Target, a phosphoesterase from the Terrabacteria group: MNYLVISDTHSIGSKLINLISRYPGYQIIHLGDAQDDLSFLKKMNAIVVRGNCDFEGKDEIILDSIYGKMLITHGHLYNVKNRYDNIYYRGLELNCKYILFGHTHQALAQDINGHYLLNPGSLKNGTYILIEKGIPILKNDFE

Starting binder, a nanobody (VHH) of 113 residues: QVQLVESGGGLVQPGRSLRLSCAASGYDFSLMNMAWYRQAPGKQRELVASIDRVGEGDYADSVKGRFTISRDNGKNTVYLQMNSLKPEDTAVYYCNVNFGDYWGQGTQVTVSS

Predicted structure:
């Protein structure tokens, strides 16, 4: 299973459609603040969490994968603009290998003691993350 | 609402094979990632295999090389071919759609001499 991880698209429209078409069969994970993109993401059976600009959705999802569990959240509830320890310890408590968040619009991919701390940034800035056979890959594709 | 019906479980001897089926309804099956989970008594439910919408499968290490996940979009069905069964494979097996919260009754697999 391969994953396309995006966040903070803020009604980006056609750029989202073009990106998704490059990765057929990838499970789409959207980390919140989709706004008008939400209806299309639902049509594509994306896993979507609620951002601070969204009205609907779950605040947090724990996703199983063959490669380990994923903590999926927007991050606004964990003070991620200032520090990462709250969300990191949440991931450890839940025995998650992958800790996925957005909100900051700053792309990040770090391995901290065998746990991946991953933020795709905002797709409107041309960044996203692939998880291919359990390996995170930060992409900076403005096209 | 999605409905999932698992079948094909039974009592078999170690080293034998079973084929599980999961019929899905209420959704466009071709757009969905599918998975098989299992739950042994007193244990947490665990992911066994998954298959994406283009037919690529992934497996837990404990079943890799013995189990094969497949799908038939024309029949809205996902399969789990289980070969070389071991007593450790004894569990209730569940299918799941898009890693969501929809769970059926499951199908019991018992591997015993």
């Amino acid at each position: 299973m391969n994953y396309l991880v995006i966040s903070d698209t803020h009604s980006i429209g056609s750029k989202l459609i073009n990106l998704i078409s490059r990765y057929p069969g990838y499970q789409i994970i959207h980390l919140g603040d989709a706004q008008d993109d939400l209806s299309f993401l639902k049509k594509m059976n994306a896993i979507v969490v609620r951002g601070n600009c969204d009205f609907e959705g779950k605040d947090e999802i724990i996703l199983d994968s063959i490669y380990g569990k994923m903590l999926i959240t927007h991050g606004h509830l964990y003070n991620v603009k200032n520090r990462y320890d709250n969300i990191y310890y949440r991931g450890l408590e839940l025995n998650c290998k992958y800790i996925l968040f957005g909100h900051t619009h700053q792309a990040l991919a770090q391995d901290i003691n065998g746990h991946y701390l991953l933020n795709p940034g905002s797709l409107k800035n041309g960044t996203y993350i692939l998880i291919e056979k359990g390996i995170p890959i930060l992409k900076n594709d403005f096209e | 609402q999605v409905q999932l019906v698992e079948s094909g479980g039974g009592l078999v001897q170690p080293g034998r094979s079973l084929r599980l089926s999961c019929a899905a309804s209420g959704y466009d099956f071709s757009l969905m990632n599918m998975a098989w989970y299992r739950q042994a008594p007193g244990k947490q439910r665990e992911l066994v295999a998954s298959i994406d919408r283009v037919g690529e499968g992934d497996y837990a290490d404990s079943v890799k090389g013995r189990f094969t996940i497949s799908r038939d979009n024309g029949k809205n069905t996902v399969y789990l071919q289980m070969n070389s069964l071991k007593p450790e494979d004894t569990a209730v097996y569940y299918c799941n759609v898009n890693f969501g919260d929809y769970w059926g009754q499951g199908t019991q697999v018992t591997v015993s001499s």

The site comprises the target's Met1, the stretches Pro24 to Gln27, Lys43 to Ile47 and Leu63 to Tyr67, and Lys58. Much of it is loop, although Gln27 and Leu63 to Ser65 lie in strands, and Lys43 and Met44 are helical. The starting binder meets it with all three complementarity-determining regions (CDRs) and with framework residues Tyr37 and Leu47. Numbering is sequential along each chain and follows no antibody scheme. All structures and outcomes here are computed predictions, untested by experiment.

Asp101Asn, applied to CDR3 of the starting design, yields a binder predicted to be looser. Asp101 forms a salt bridge with target Lys58, and the variant has no reliably modelled pose. Asparagine keeps the size but removes the charge, which suggests that the charge matters. Asp101 is retained.

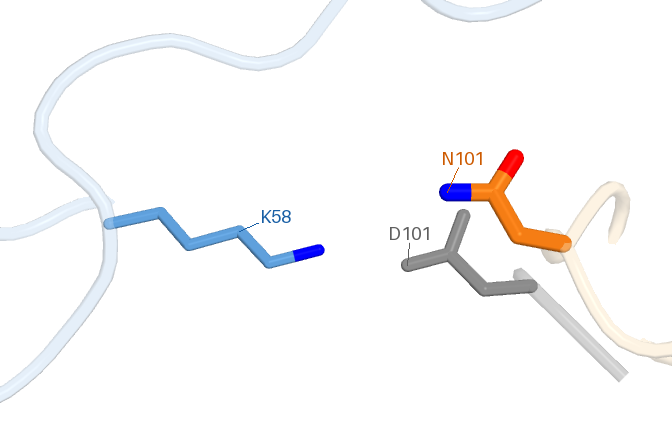
Asp101Asn beside target Lys58, with the old side chain in gray, the new one in orange and the target in blue. These views use one predicted model apiece and draw its polar contacts as dashes; the text goes by what most predictions agree on, which may be fewer bonds.

Asn98Gln with Phe99Tyr, both in CDR3, leaves the predicted hold on the target looser than that of the starting design. Asn98 hydrogen-bonds to the backbone of target Asn45, and Phe99 rests against target Met1 and Leu63. Both side chains grow and may crowd the interface, but the variant cannot be placed with confidence and the mutations cannot be judged separately. Neither is kept.

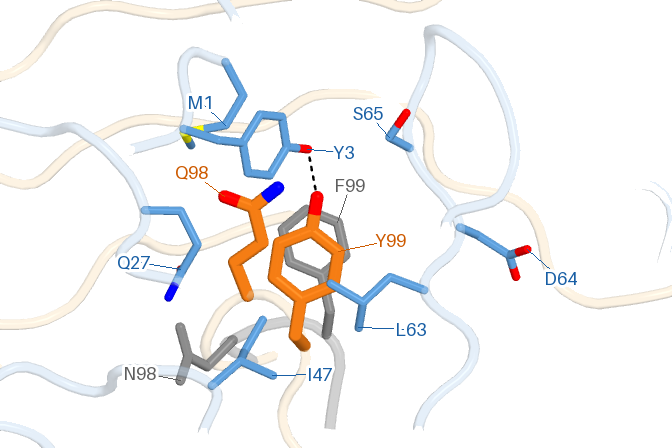
Asn98Gln and Phe99Tyr with target Met1, Gln27, Ile47 and Leu63.

In the Arg53Trp variant, the binder's modelled hold is weaker. Arg53, in CDR2, hydrogen-bonds to the backbone of target Tyr26 and Met44. A rigid indole probably cannot reproduce the reach of this long, flexible donor. No dependable pose emerges, and Arg53 stays.

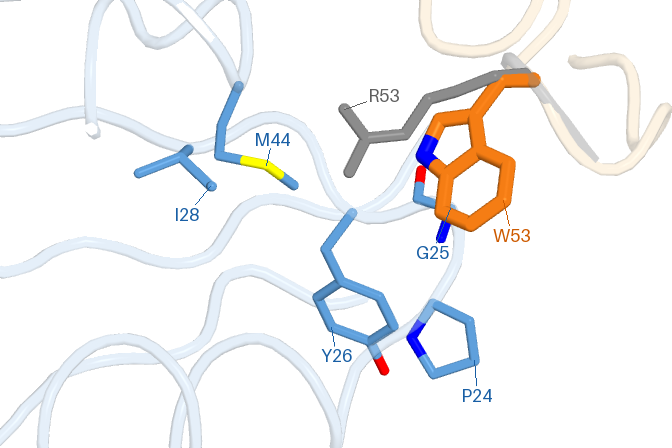
Arg53Trp with target Pro24, Gly25, Tyr26 and Met44.

Leu31His, in CDR1, yields a looser predicted binder and is dropped. Leu31 makes a backbone hydrogen bond to target Asn45, which histidine could in principle also make. With the variant's placement uncertain, the contacts do not explain the loss.

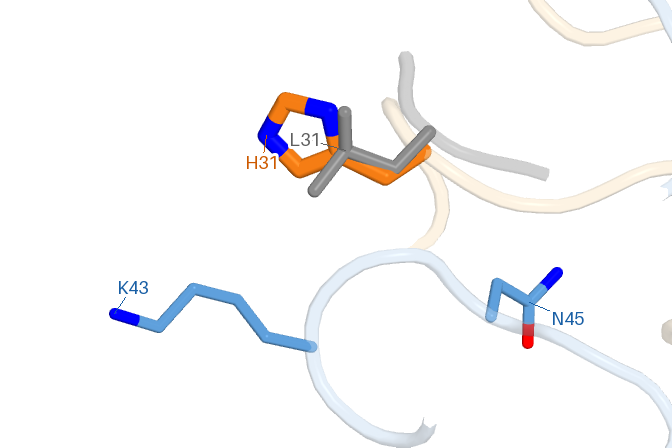
Leu31His with target Lys43 and Asn45.

Ser50Val, in CDR2, leaves the computed hold looser. Ser50 only grazes target Met1 and Ile66, and the variant has no well-defined pose. A branched, nonpolar side chain may suit this spot less well than a small polar one. The mutation is discarded.

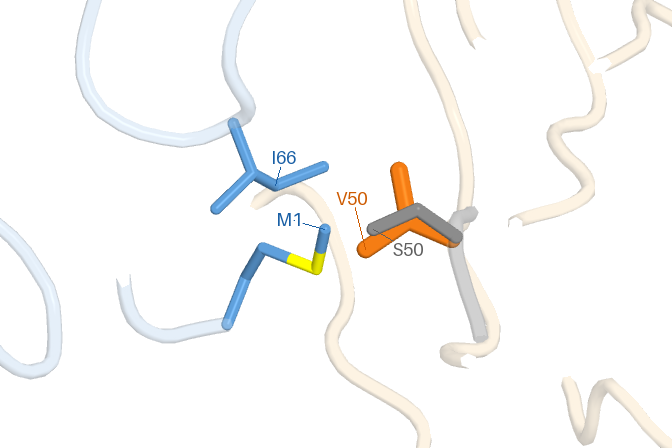
Ser50Val with target Met1 and Ile66.

In the variant combining Asp58Glu in CDR2 with Asn98Gln in CDR3, the predicted hold is weaker. Asp58 hydrogen-bonds to the target's Met1 backbone and to Tyr67, and forms a salt bridge with target Lys133, while Asn98 bonds to the target's Asn45 backbone. Each mutation adds a methylene that could displace a polar group, although no reliable pose shows this. Asn98Gln is common to this variant and the earlier weaker pair, but is not isolated in either. Neither mutation is carried forward.

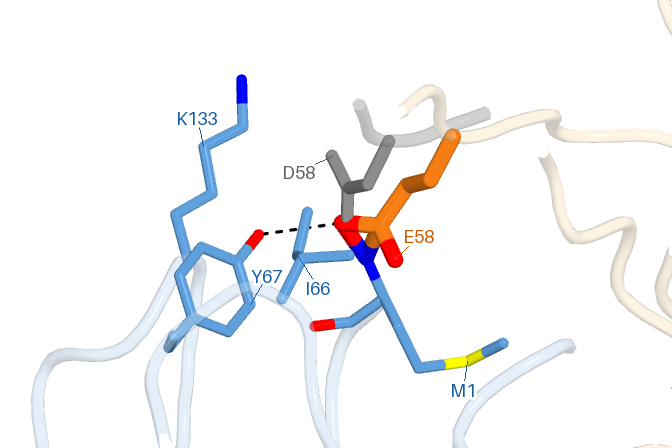
Asp58Glu with target Met1, Ile66, Tyr67 and Lys133.

Arg53Asn and Tyr59Arg, applied together to CDR2, yield a binder expected to be looser. Asparagine may be too short to reach the target backbone at Tyr26 and Met44 as Arg53 does, and the other mutation puts a charge where Tyr59 brushes target Ile66. The variant's pose is uncertain, and either change could be responsible. The starting design remains the best so far.

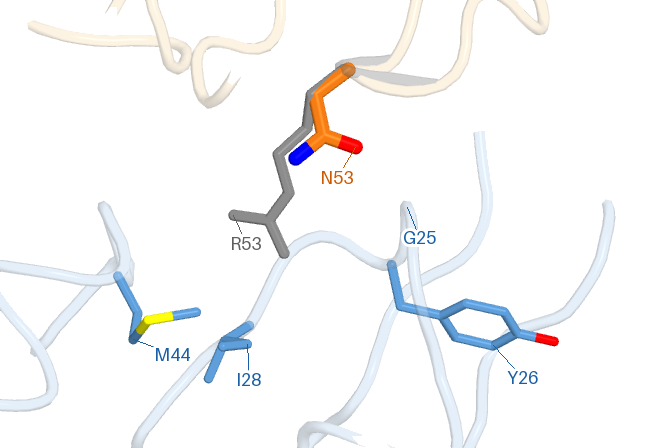
Arg53Asn with target Gly25, Tyr26, Ile28 and Met44.

Val54Leu, in CDR2, leaves the predicted hold tighter. Val54 lies against target Gly25, whereas Leu54 also reaches Pro24. The longer aliphatic side chain plausibly gains by covering the nonpolar proline ring in this target loop. This variant becomes the best design so far.

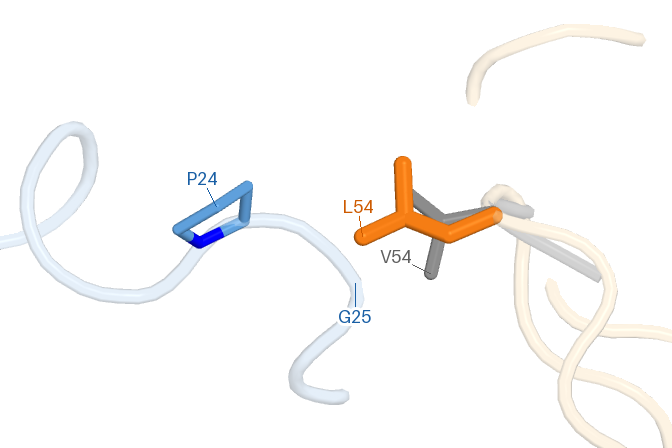
Val54Leu with target Pro24 and Gly25.

In the Met32Leu variant, the modelled hold is essentially unchanged from that of the best design so far. Either side chain at this CDR1 position sits against target Asn45, consistent with an exchange between nonpolar residues of similar size. The salt bridge from binder Asp58 to target Lys133 disappears without evident net cost. Met32 is retained.

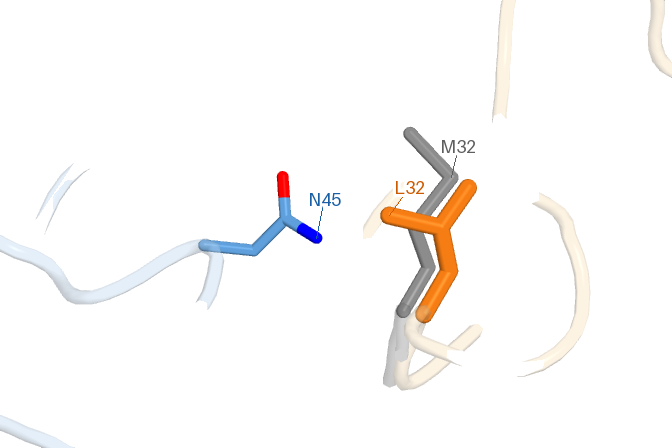
Met32Leu with target Asn45.

Ser50Asp, applied to the Leu54 design, yields a binder predicted to be far tighter. Where serine made only glancing contact with target Met1 and Ile66, Asp50 presses against Met1 and hydrogen-bonds to its backbone. Met1 begins the modelled chain, so attraction between the carboxylate and a positive amino terminus may contribute, although that terminus could differ if the sequence is one domain of a longer protein. A preference for a hydrogen-bond acceptor would also fit the loss seen with valine. The gain comes despite loss of the bridge from binder Asp58 to target Lys133, and Asp50 is carried forward.

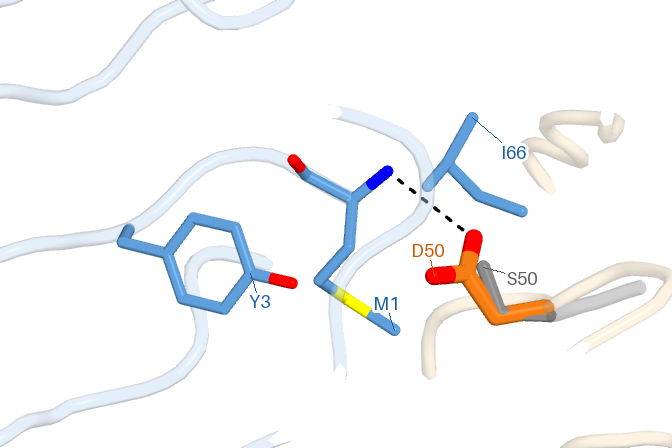
Ser50Asp with target Met1, Tyr3 and Ile66.

Asp52Ser in CDR2, together with Phe99Gly in CDR3, leaves the computed hold tighter. Ser52 lies against target Met1 and Gly25, as Asp52 did. Phe99, which by this stage rests on target Ile47, gives way to a glycine that only skims Ile47 and Leu63. Binder Asn98 gains packing and a hydrogen bond with target Gln27, while binder Leu31 loses its bond to target Asn45 and binder Tyr37 loses its bond and packing with target Asp64. Removing the ring may let CDR3 settle toward Gln27, but neither mutation can be credited alone. Both join the best design so far.

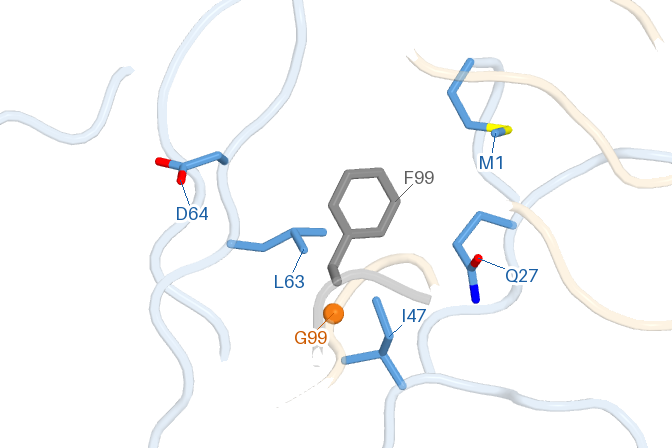
Phe99Gly with target Gln27, Ile47, Leu63 and Asp64.

In the Asp58Pro variant, the binder's predicted hold is far weaker. Asp58 now lies against target Ile66 and still hydrogen-bonds to the target's Met1 backbone and Tyr67. The proline side chain cannot form these bonds and may also distort CDR2. The variant has no trustworthy pose and is discarded.

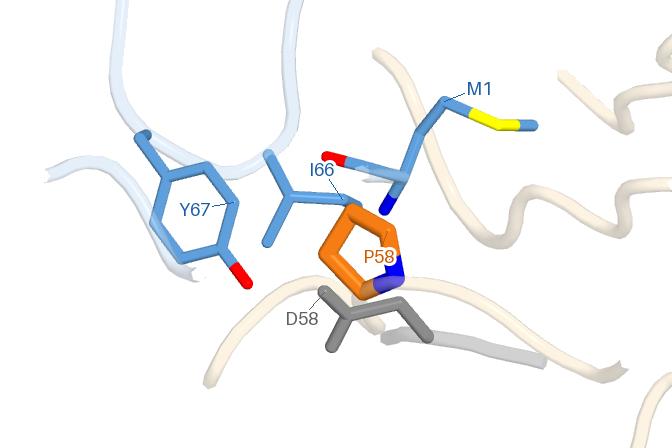
Asp58Pro, laid onto the earlier design's pose, with target Met1, Ile66 and Tyr67.

Asp58Glu alone yields a binder predicted to be about equivalent to the best design so far. Glu58 preserves the hydrogen bonds to the target's Met1 backbone and Tyr67, while its packing shifts from target Ile66 to Tyr67. The carboxylate thus appears to matter more than side-chain length. This casts suspicion on Asn98Gln in the earlier pairing, although the background has since changed. Asp58 stays.

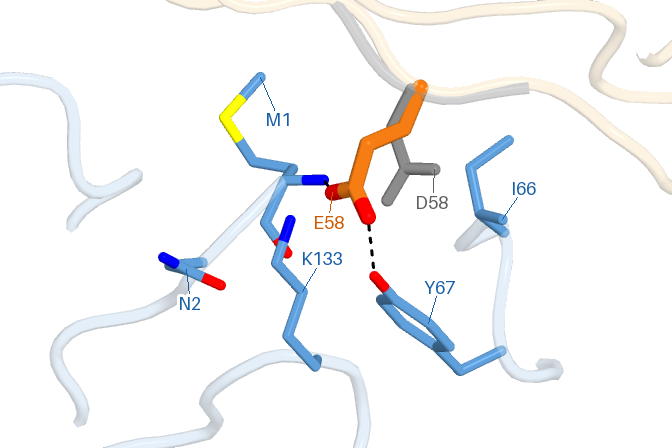
Asp58Glu with target Met1, Asn2, Ile66, Tyr67 and Lys133.

Asn33Ser, in CDR1, leaves the modelled hold far looser. Asparagine and serine both contact target Met1 and hydrogen-bond to target Gln27, so the contacts do not account for the drop. The amide may offer a better fit than the shorter hydroxyl side chain. Asn33 is retained.

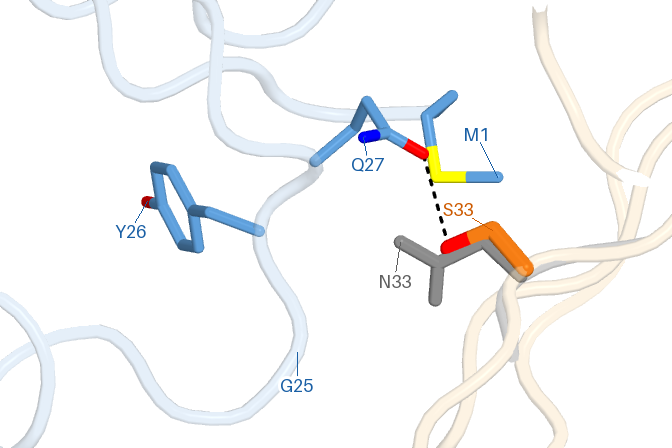
Asn33Ser with target Met1, Gly25, Tyr26 and Gln27.

In the variant carrying Leu31Ser in CDR1 and Asp58Leu in CDR2, the expected hold is far weaker. Leu31 by now only brushes target Lys43, Met44 and Asn45, whereas Asp58 bonds to target Met1 and Tyr67. Loss of the carboxylate is the likelier cause, but the mutations are not separated and the variant's placement is unresolved. Neither is kept.

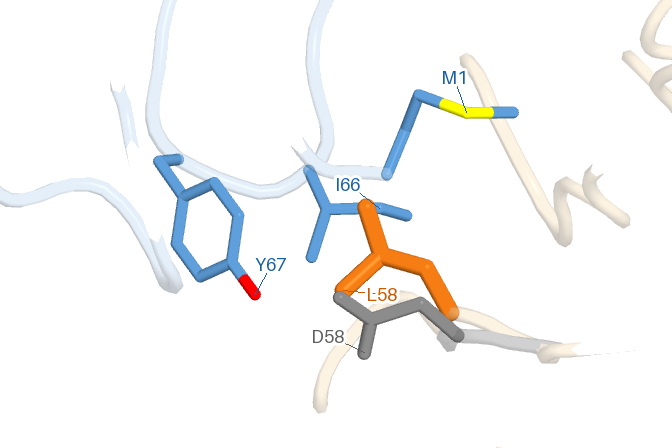
Asp58Leu, laid onto the earlier design's pose, with target Met1, Ile66 and Tyr67.

Gly99Tyr, in CDR3, yields a looser predicted binder. The ring makes nonpolar contact with target Ile47, Ile61 and Leu63, a surface that glycine hardly reaches, but binder Asn98 loses its hydrogen bond to target Gln27. Bulk here seems to cost more at the neighbouring residue than it gains in packing, which agrees with the absence of that bond when Phe99 is present. Gly99 stays.

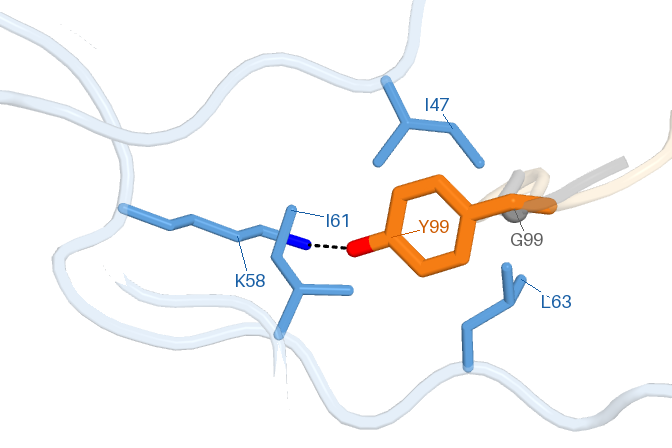
Gly99Tyr with target Ile47, Lys58, Ile61 and Leu63.

Asp50Arg with Asp58Leu leaves the computed hold far looser. Both CDR2 aspartates hydrogen-bond to the backbone of target Met1. A bulky cation and a hydrocarbon side chain probably cannot take over as acceptors, and arginine may be repelled by the amino terminus. No convincing pose is found, and neither mutation is adopted.

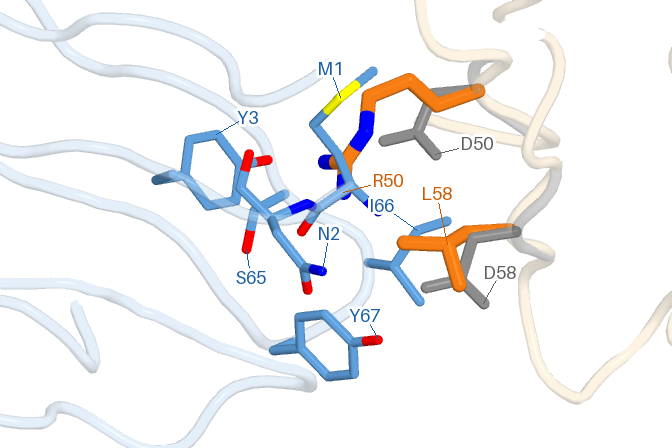
Asp50Arg and Asp58Leu, laid onto the earlier design's pose, with target Met1, Tyr3, Ile66 and Tyr67.

In the variant with Asp50Ser and Ser52Asp, which restores both CDR2 positions to their starting residues, the predicted hold is far weaker. Ser50 lacks the hydrogen bond to target Met1 and makes only slight contact with Met1 and Ile66, while position 52 stays against target Met1 and Gly25. Given the large gain from Ser50Asp alone, its reversal probably explains much of the loss, and an acid at position 52 appears to be no substitute. The variant is discarded.

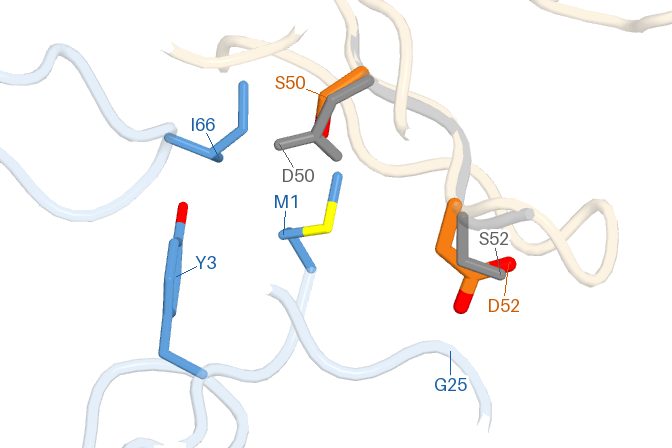
Asp50Ser and Ser52Asp with target Met1, Tyr3, Gly25 and Ile66.

The best design overall carries Ser50Asp, Asp52Ser, Val54Leu and Phe99Gly. It is predicted to bind far more tightly than the starting design, and its interface is modelled with confidence.

Final sequence: QVQLVESGGGLVQPGRSLRLSCAASGYDFSLMNMAWYRQAPGKQRELVADISRLGEGDYADSVKGRFTISRDNGKNTVYLQMNSLKPEDTAVYYCNVNGGDYWGQGTQVTVSS

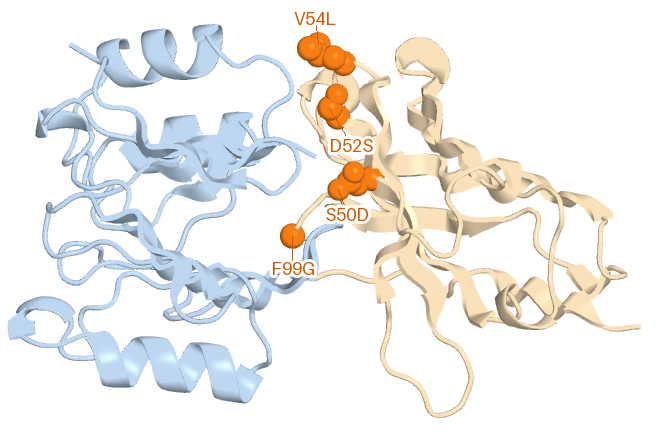
The final complex, with the target in pale blue, the binder in pale orange and the side chains that differ from the start as orange spheres.

The predictions favor a binder that surrounds target Met1 and offers carboxylates to its backbone. That means aspartate at binder position 50, and aspartate or glutamate at position 58, which also bonds to target Tyr67. They favor Asn33 and Asn98 as hydrogen-bond partners for target Gln27, Asp101 opposite target Lys58, and leucine over valine at position 54 to cover target Pro24 and Gly25. The small residues Ser52 and Gly99 are favored as a pair. Binder Met32, for which leucine serves about equally, supplies packing against target Asn45, and framework Leu47, which is not varied, lies along target Asp64 to Ile66.

The predictions disfavor removing the acid at binder position 50, 58 or 101, shortening Asn33 to serine, and placing tyrosine at position 99, even though it adds contact. In the starting background they also disfavor tryptophan in place of Arg53, histidine in place of Leu31 and, less certainly, glutamine in place of Asn98.